Student: How does a nanobody grip a largely helical surface where aromatic and aliphatic side chains lie among charged and polar ones? That is the problem posed by this site on a transglycosylase from the Bacillus cereus group.

The target, possibly one domain of the protein, is: MKPVKAQCEKCNHVFTVRFHKLRLSNQVDKHFFICPKCKEEYVSYYSNRKMRQLQDEISEMYSRFRKCKTEEEAGVLDMKLQKRQAEYERIRDELKTKVEGE

The starting nanobody is: QVQLVESGGGSVQAGGSLRLSCAASGSSFDILRMGWYRQAPGKQRELVAAIINGSFTIYADFVKGRFTISRDNAKNTVYLQMNSLKPEDTAVYYCKARATHLYFPGVFESYWGQGTQVTVSS

In silico complex, binder last:
Amino acid sequence: MKPVKAQCEKCNHVFTVRFHKLRLSNQVDKHFFICPKCKEEYVSYYSNRKMRQLQDEISEMYSRFRKCKTEEEAGVLDMKLQKRQAEYERIRDELKTKVEGE
Amino acid sequence: QVQLVESGGGSVQAGGSLRLSCAASGSSFDILRMGWYRQAPGKQRELVAAIINGSFTIYADFVKGRFTISRDNAKNTVYLQMNSLKPEDTAVYYCKARATHLYFPGVFESYWGQGTQVTVSS
Repeated sequence: MKPVKAQCEKCNHVFTVRFHKLRLSNQVDKHFFICPKCKEEYVSYYSNRKMRQLQDEISEMYSRFRKCKTEEEAGVLDMKLQKRQAEYERIRDELKTKVEGE
Repeated sequence: QVQLVESGGGSVQAGGSLRLSCAASGSSFDILRMGWYRQAPGKQRELVAAIINGSFTIYADFVKGRFTISRDNAKNTVYLQMNSLKPEDTAVYYCKARATHLYFPGVFESYWGQGTQVTVSS
């Protein structure tokens, strides 16, 4: 896994990102990192159980493209994938709004 | 984070050709799907073509073999070769990428470019 680098927006320090996970409430996780110099916190995303389930399903569907033998098969799989991705994005956006609005 | 920069838009006469490019930049991501969407005034944004896992291509029905999507995996760049252009192809063309984060496997984000205008006159 390649190291992730970031530049802190507050103090301009460049550092290797270290991701943290914090359980906020029933099945909601906050994923974030901290600038090691100024300690500014940066939230990457929030997840809940449905999002984690969709992540697994979407990952599996992408791996299935290697087994497609025709453009028609790939098109059908892509259509199903677009539906799952849309649901993932909807829940992600709703969850972010709910958590940060509160 | 992924940034997408489109280029290659412009004006041509019907029957002409244009080649769009979309370069993806940024670190810590793996691009799973890249493609082109278009939006004409007063219409919904619609898929034109996509390339999945760098190898499988899909096209909207209206393309009918006139457009070809390709990818240079070494540069994270996607091209749309548009031939036999028609006035109804006039639209803003948007690059879209779907990527997974290398550190958070299974996290999927979508990124859009700013758009490039394609105008086809009769």

Tutor: It has to cover the greasy parts while leaving polar groups a partner or access to water. All structures and effects on binding here are computed, reflecting how a prediction judges the interface, and none is measured. Residues are numbered sequentially along each chain, not by an antibody scheme. We call the best design so far the template, and each round starts from it.

Student: True or false: lysine in place of the binder's Ile58, in CDR2, is predicted to outperform the starting design.

Tutor: False, it should underperform, so isoleucine stays. Ile58 rests against the target's Asp78. Lysine might seem a natural partner for that acid, but the variant has no reliable modelled pose, so contacts cannot explain the loss.

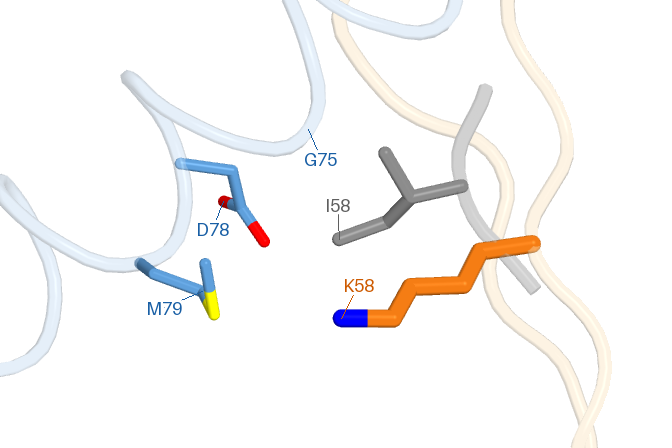
Lysine (orange) in place of the binder's Ile58 (gray), with the target's Gly75, Asp78 and Met79 in blue. In every panel, a dashed line is a polar contact in that particular model; a bond that most other predictions lack is treated as absent in the text.

Student: Would the nanobody bind better or worse with lysine in place of Ile52, also in CDR2?

Tutor: Far worse, by prediction, and the template stands. Ile52 lies against the target's Tyr62, Phe65 and Asp78. The lysine variant cannot be placed with confidence; burying a charge beside those rings is plausibly costly.

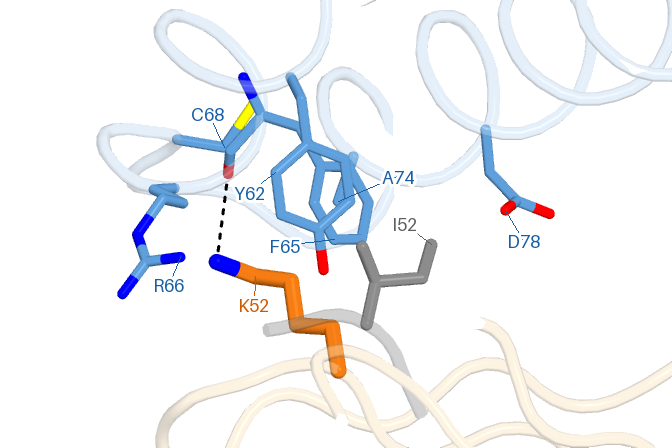
Lysine in place of Ile52, near the target's Tyr62, Phe65 and Asp78.

Student: How does tryptophan in place of Phe108, in CDR3, alter the interaction?

Tutor: It leaves the predicted interaction about the same, so phenylalanine remains. Both rings contact the target's Ile58 and Tyr62, with tryptophan trading the target's Gln55 for Ser59. This patch seems to accept a larger aromatic without rewarding it.

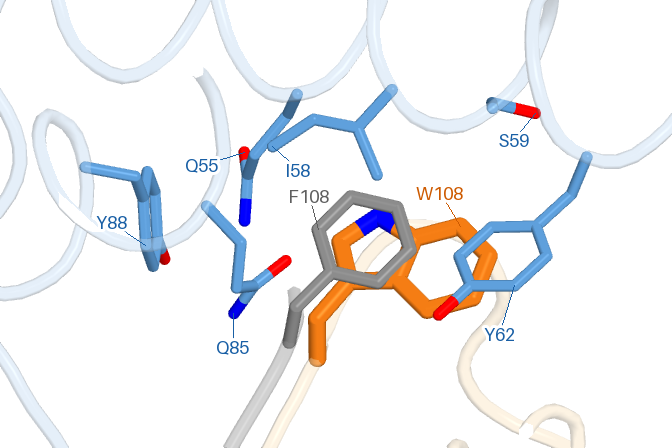
Tryptophan in place of Phe108, with the target's Gln55, Ile58, Ser59 and Tyr62.

Student: What is the verdict on leucine in place of Asn53, in CDR2?

Tutor: Beneficial in the prediction, and Leu53 enters the template. Asparagine hydrogen-bonds to the backbone of the target's Tyr62, whereas leucine leans against that residue, which may be the more useful contact. Meanwhile the binder's Arg98 gains a salt bridge to the target's Glu89 and loses its hydrogen bond to Gln82, so the effect need not be purely local.

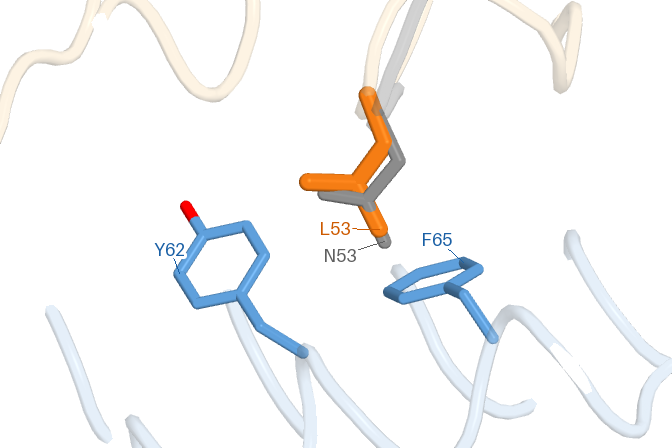
Leucine in place of Asn53, beside the target's Tyr62 and Phe65.

Student: Is it correct that methionine in place of the binder's Ile58, together with proline in place of Val107 in CDR3, outperforms the template?

Tutor: No, the pair is predicted to underperform and is dropped. Methionine keeps the target's Asp78 but exchanges Ala74 for Gly75, while proline keeps the target's Tyr45 and adds Tyr88. However, the binder's Tyr103 leaves the target's Phe19, and the binder's Phe108 loses its contact with Tyr88 and its backbone hydrogen bond to Arg92 on the target. Proline may distort the loop, though neither substitution is tested alone.

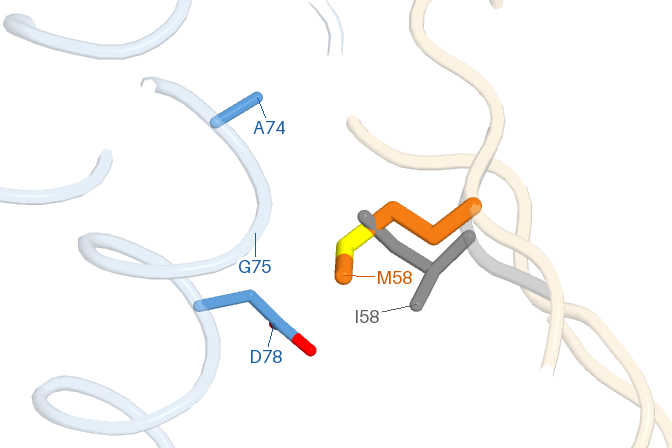
Methionine in place of the binder's Ile58, with the target's Ala74, Gly75 and Asp78.

Student: Does lysine in place of Tyr59, in CDR2, weaken binding?

Tutor: No, predicted binding looks unaffected, and tyrosine stays. It has no steady target contact in this template, and lysine only grazes the target's Glu71. Such a glancing approach between opposite charges probably contributes little.

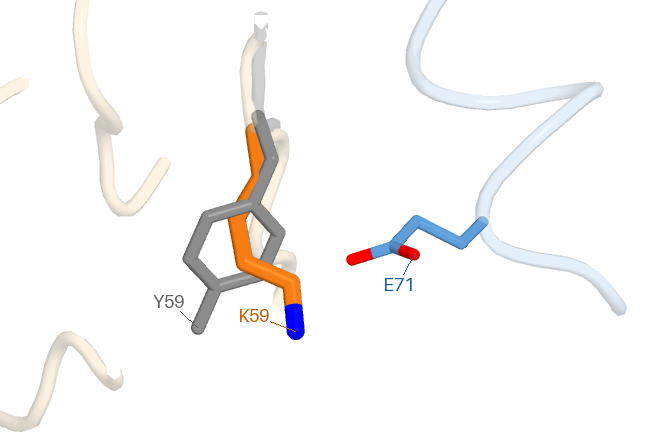
Lysine in place of Tyr59, near the target's Glu71.

Student: True or false: tryptophan in place of Tyr103, in CDR3, would beat the template.

Tutor: False, the two are expected to tie, so nothing changes. Tyrosine covers the target's Met1 through Val4 and Phe19, and hydrogen-bonds to the backbone of Lys2. Tryptophan retains only Met1, Val4 and Phe19, suggesting that the hydrogen bond is dispensable when a large ring covers those nonpolar residues.

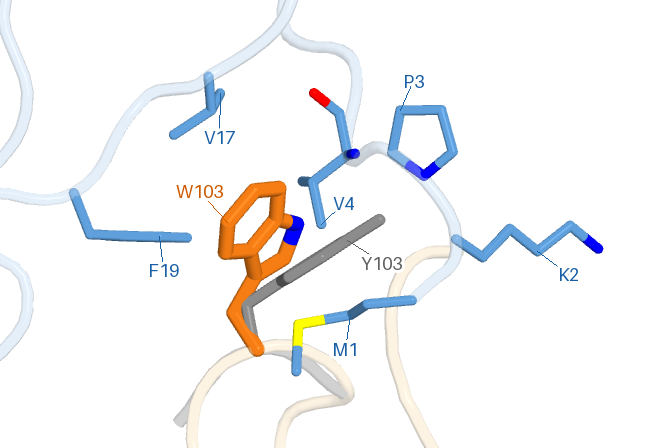
Tryptophan in place of Tyr103, with the target's Met1 through Val4 and Phe19.

Student: Is binding better or worse with leucine in place of Arg33, in CDR1, and glutamine in place of Tyr103?

Tutor: Much worse, according to the prediction, and neither is kept. Arg33 forms a salt bridge with the target's Asp78 and touches Gln82. Leucine cannot pair with an acid, and glutamine lacks a ring for the target's Val4 and Phe19. No trustworthy pose emerges, and either substitution, or both, could be responsible.

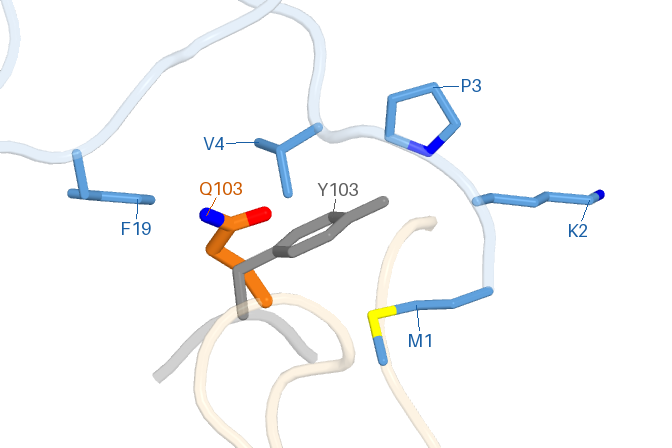
Glutamine in place of Tyr103, with the target's Met1 through Val4 and Phe19.

Student: How does the interaction change with lysine in place of Phe56, in CDR2, and tyrosine in place of Val107?

Tutor: The modelled interaction is enhanced, and both join the template. Lysine preserves the contact with the target's Phe65, adds Arg66 and hydrogen-bonds to the backbone of Cys68. Tyrosine reaches beyond the target's Tyr45 to Met51 and Arg92. Elsewhere, the binder's Tyr59 meets the target's Glu71, and the binder's Arg98 regains its hydrogen bond to Gln82. Both new side chains engage more of the target, but this round cannot divide the credit.

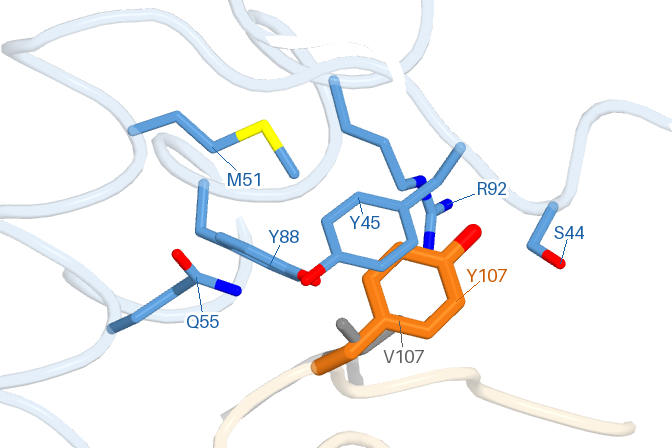
Tyrosine in place of Val107, with the target's Tyr45, Met51 and Arg92.

Student: What is the verdict on methionine in place of Phe108?

Tutor: Detrimental, as computed, so we keep phenylalanine. It now sits against the target's Ile58, Tyr62, Gln85 and Tyr88, with its backbone hydrogen-bonded to Tyr88 and Arg92. Methionine holds only Ile58 and Tyr62, and the binder's Tyr107 loses the target's Met51. A flexible chain seems to brace this loop less well than a ring.

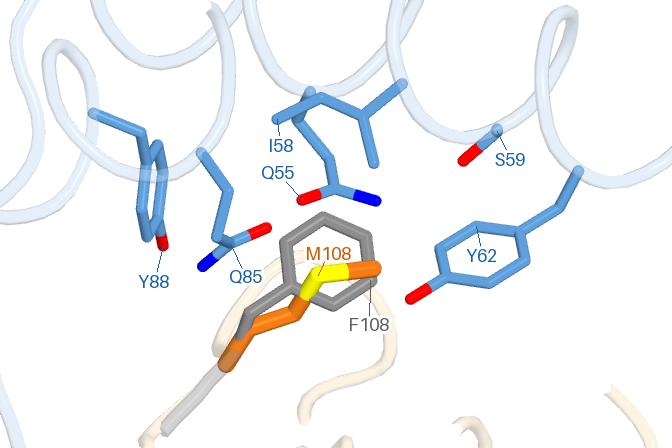
Methionine in place of Phe108, with the target's Ile58, Tyr62, Gln85 and Tyr88.

Student: Is it correct that methionine in place of Tyr59, plus asparagine in place of Leu102 in CDR3, outperforms the template?

Tutor: No, predicted performance is on par, and the template stands. Methionine still contacts the target's Glu71 and adds a hydrogen bond to it through its own backbone. Binder position 102 merely brushes the target's Met1 either way, while the binder's His101 loses the target's Phe19. These shifts may be minor or may cancel.

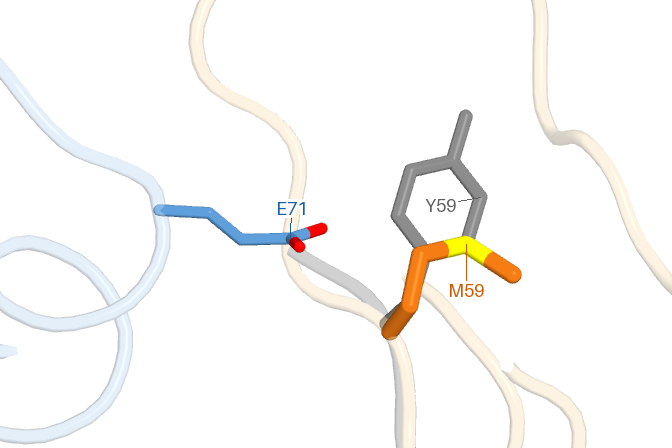
Methionine in place of Tyr59, beside the target's Glu71.

Student: Does isoleucine in place of Arg98, in CDR3, weaken binding?

Tutor: No, it strengthens predicted binding and is carried forward. Arginine hydrogen-bonds to the target's Gln82 and Gln85 and forms a salt bridge with Glu89; isoleucine keeps only the packing against Gln85. The binder's Phe108 gains the target's Ser59, while the binder's Lys56 and His101 lose the target's Arg66 and Phe19, respectively. These contacts do not readily explain the gain. Perhaps arginine's polar bonds fail to repay the cost of immobilizing it and stripping away its water.

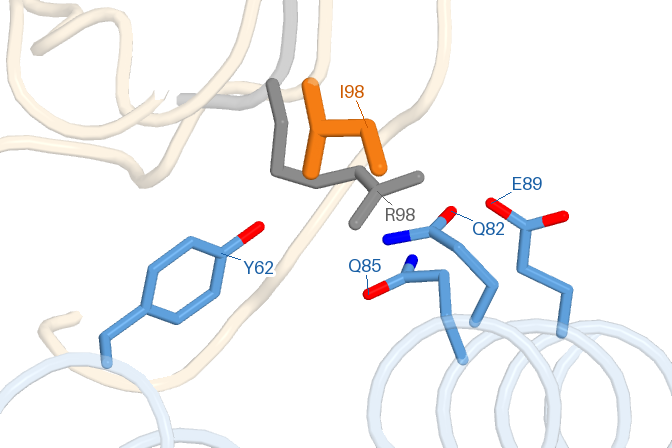
Isoleucine in place of Arg98, with the target's Gln82, Gln85 and Glu89.

Student: True or false: glutamine in place of Leu53 would outperform the template.

Tutor: False, the prediction is a tie, and leucine stays. Both lie against the target's Tyr62, although the binder's Thr57 loses a hydrogen bond to the target's Glu71. Since polar glutamine serves as well, leucine's earlier advantage over asparagine probably reflects fit more than greasiness.

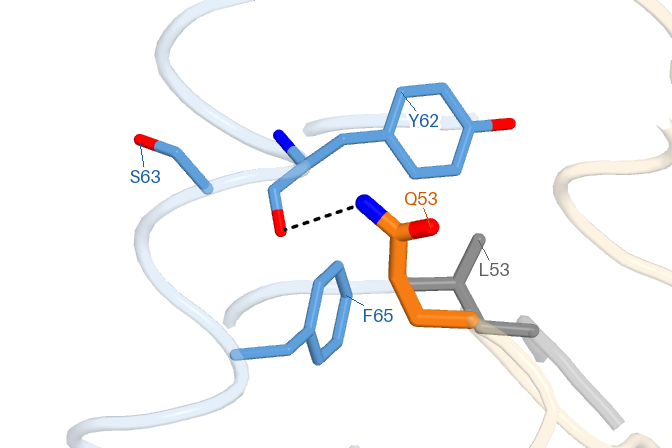
Glutamine in place of Leu53, with the target's Tyr62, Ser63 and Phe65.

Student: Would binding be better or worse with valine in place of the binder's Ile58 and leucine in place of Phe104, in CDR3?

Tutor: Neither, it is expected to be similar, so the template is unchanged. Valine keeps the target's Ala74 and Asp78 and adds Gly75. Leucine keeps the target's Phe19 and Tyr45 but gives up Ser44, and the binder's Tyr107 loses the target's Met51. Together, these smaller nonpolar side chains appear to preserve enough packing.

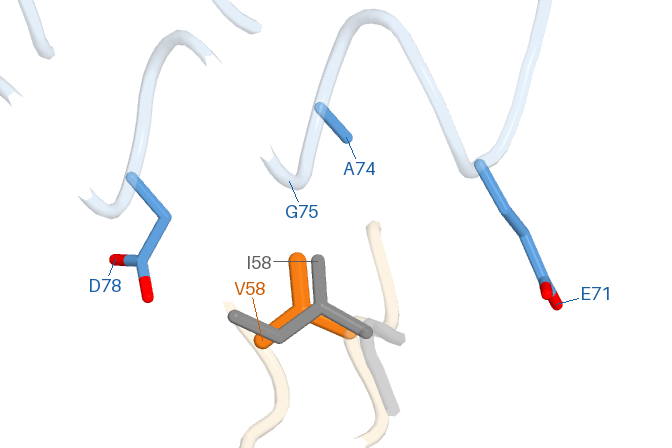
Valine in place of the binder's Ile58, with the target's Ala74, Gly75 and Asp78.

Student: What does leucine in place of Ile52 do to the interaction?

Tutor: The computed interaction is diminished, so isoleucine remains. Both isomers touch the target's Tyr62 and Phe65, so their direct partners do not explain it. The binder's Tyr59 does lose the target's Glu71, hinting that different branching shifts how CDR2 sits.

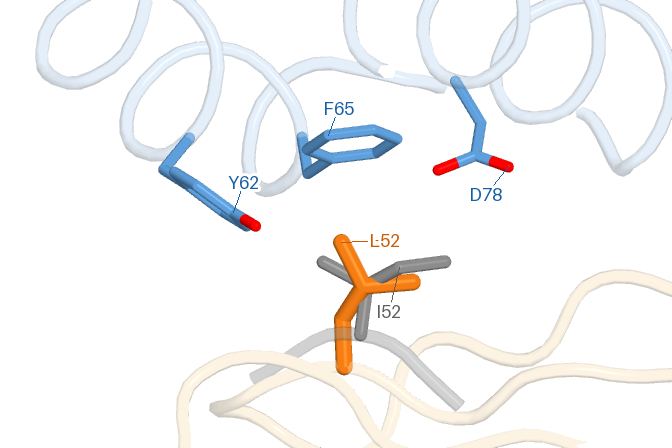
Leucine in place of Ile52, with the target's Tyr62, Phe65 and Asp78.

Student: What is the verdict on threonine in place of Ser110, in CDR3?

Tutor: Neutral in the prediction, and serine stays. Either hydroxyl hydrogen-bonds to the target's Glu89, which probably explains the tie. The binder's Lys96 gains a hydrogen bond to the target's Gln82, while the binder's Phe108 slips off the target's Ser59.

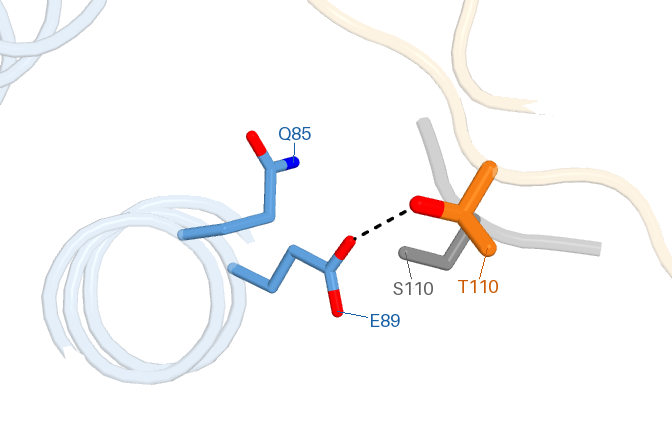
Threonine in place of Ser110, with the target's Gln85 and Glu89.

Student: Is it correct that isoleucine in place of Phe108 outperforms the template?

Tutor: No, it is predicted to underperform and is set aside. Phenylalanine spans the target's Gln55, Ile58, Ser59, Tyr62 and Tyr88; isoleucine reaches only Ile58 and lacks the backbone hydrogen bonds to Tyr88 and Arg92. The binder's Thr57 and Tyr59 also release the target's Glu71, and Phe104 leaves the target's Ser44, though His101 regains the target's Phe19. Nonpolar character alone seems insufficient here.

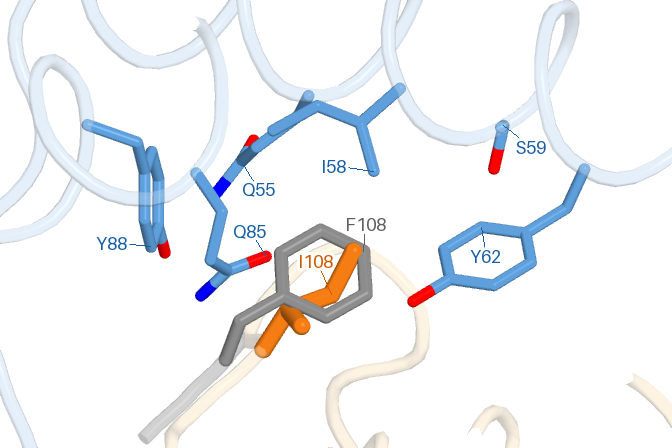
Isoleucine in place of Phe108, with the target's Gln55, Ile58, Ser59, Tyr62 and Tyr88.

Student: Which design comes out best overall?

Tutor: The one with leucine in place of Asn53, lysine in place of Phe56, isoleucine in place of Arg98 and tyrosine in place of Val107. Its predicted binding is far better than the starting design's, with moderate confidence in the modelled interface.

Its sequence is: QVQLVESGGGSVQAGGSLRLSCAASGSSFDILRMGWYRQAPGKQRELVAAIILGSKTIYADFVKGRFTISRDNAKNTVYLQMNSLKPEDTAVYYCKAIATHLYFPGYFESYWGQGTQVTVSS

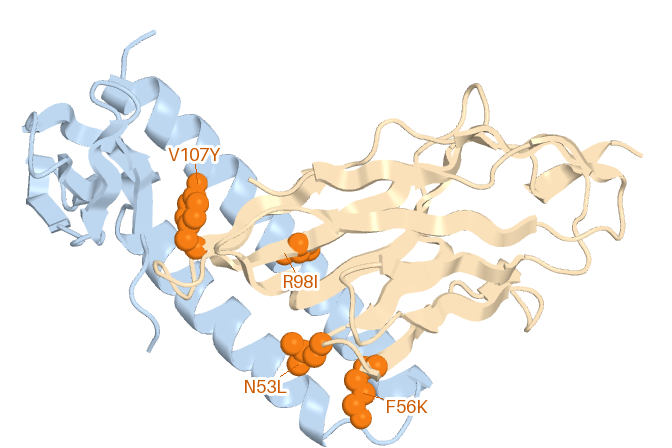
The final complex, with the target pale blue, the binder pale orange and side chains that differ from the start as orange spheres.

Student: So what does this target want from a binder?

Tutor: The predictions favor close packing around the target's Tyr62 and Phe65. That means an aromatic ring at binder position 108, isoleucine at 52, and leucine or glutamine at 53. They prefer isoleucine to arginine at 98, against the target's Gln85, and favor Lys56 and Tyr107 as a pair, reaching the target's Cys68 backbone and its Tyr45 and Met51.

They also support keeping the binder's Arg33 opposite the target's Asp78 and an aromatic at 103, although those features are only removed together. A branched nonpolar residue suits binder position 58, a nonpolar one 104 and a hydroxyl 110, while 59 and 102 look tolerant. They argue against lysine at 52 or 58, leucine at 52, methionine or isoleucine at 108, and methionine at 58 combined with proline at 107. An acid nearby on the target is not, by itself, a reason to add a positive charge.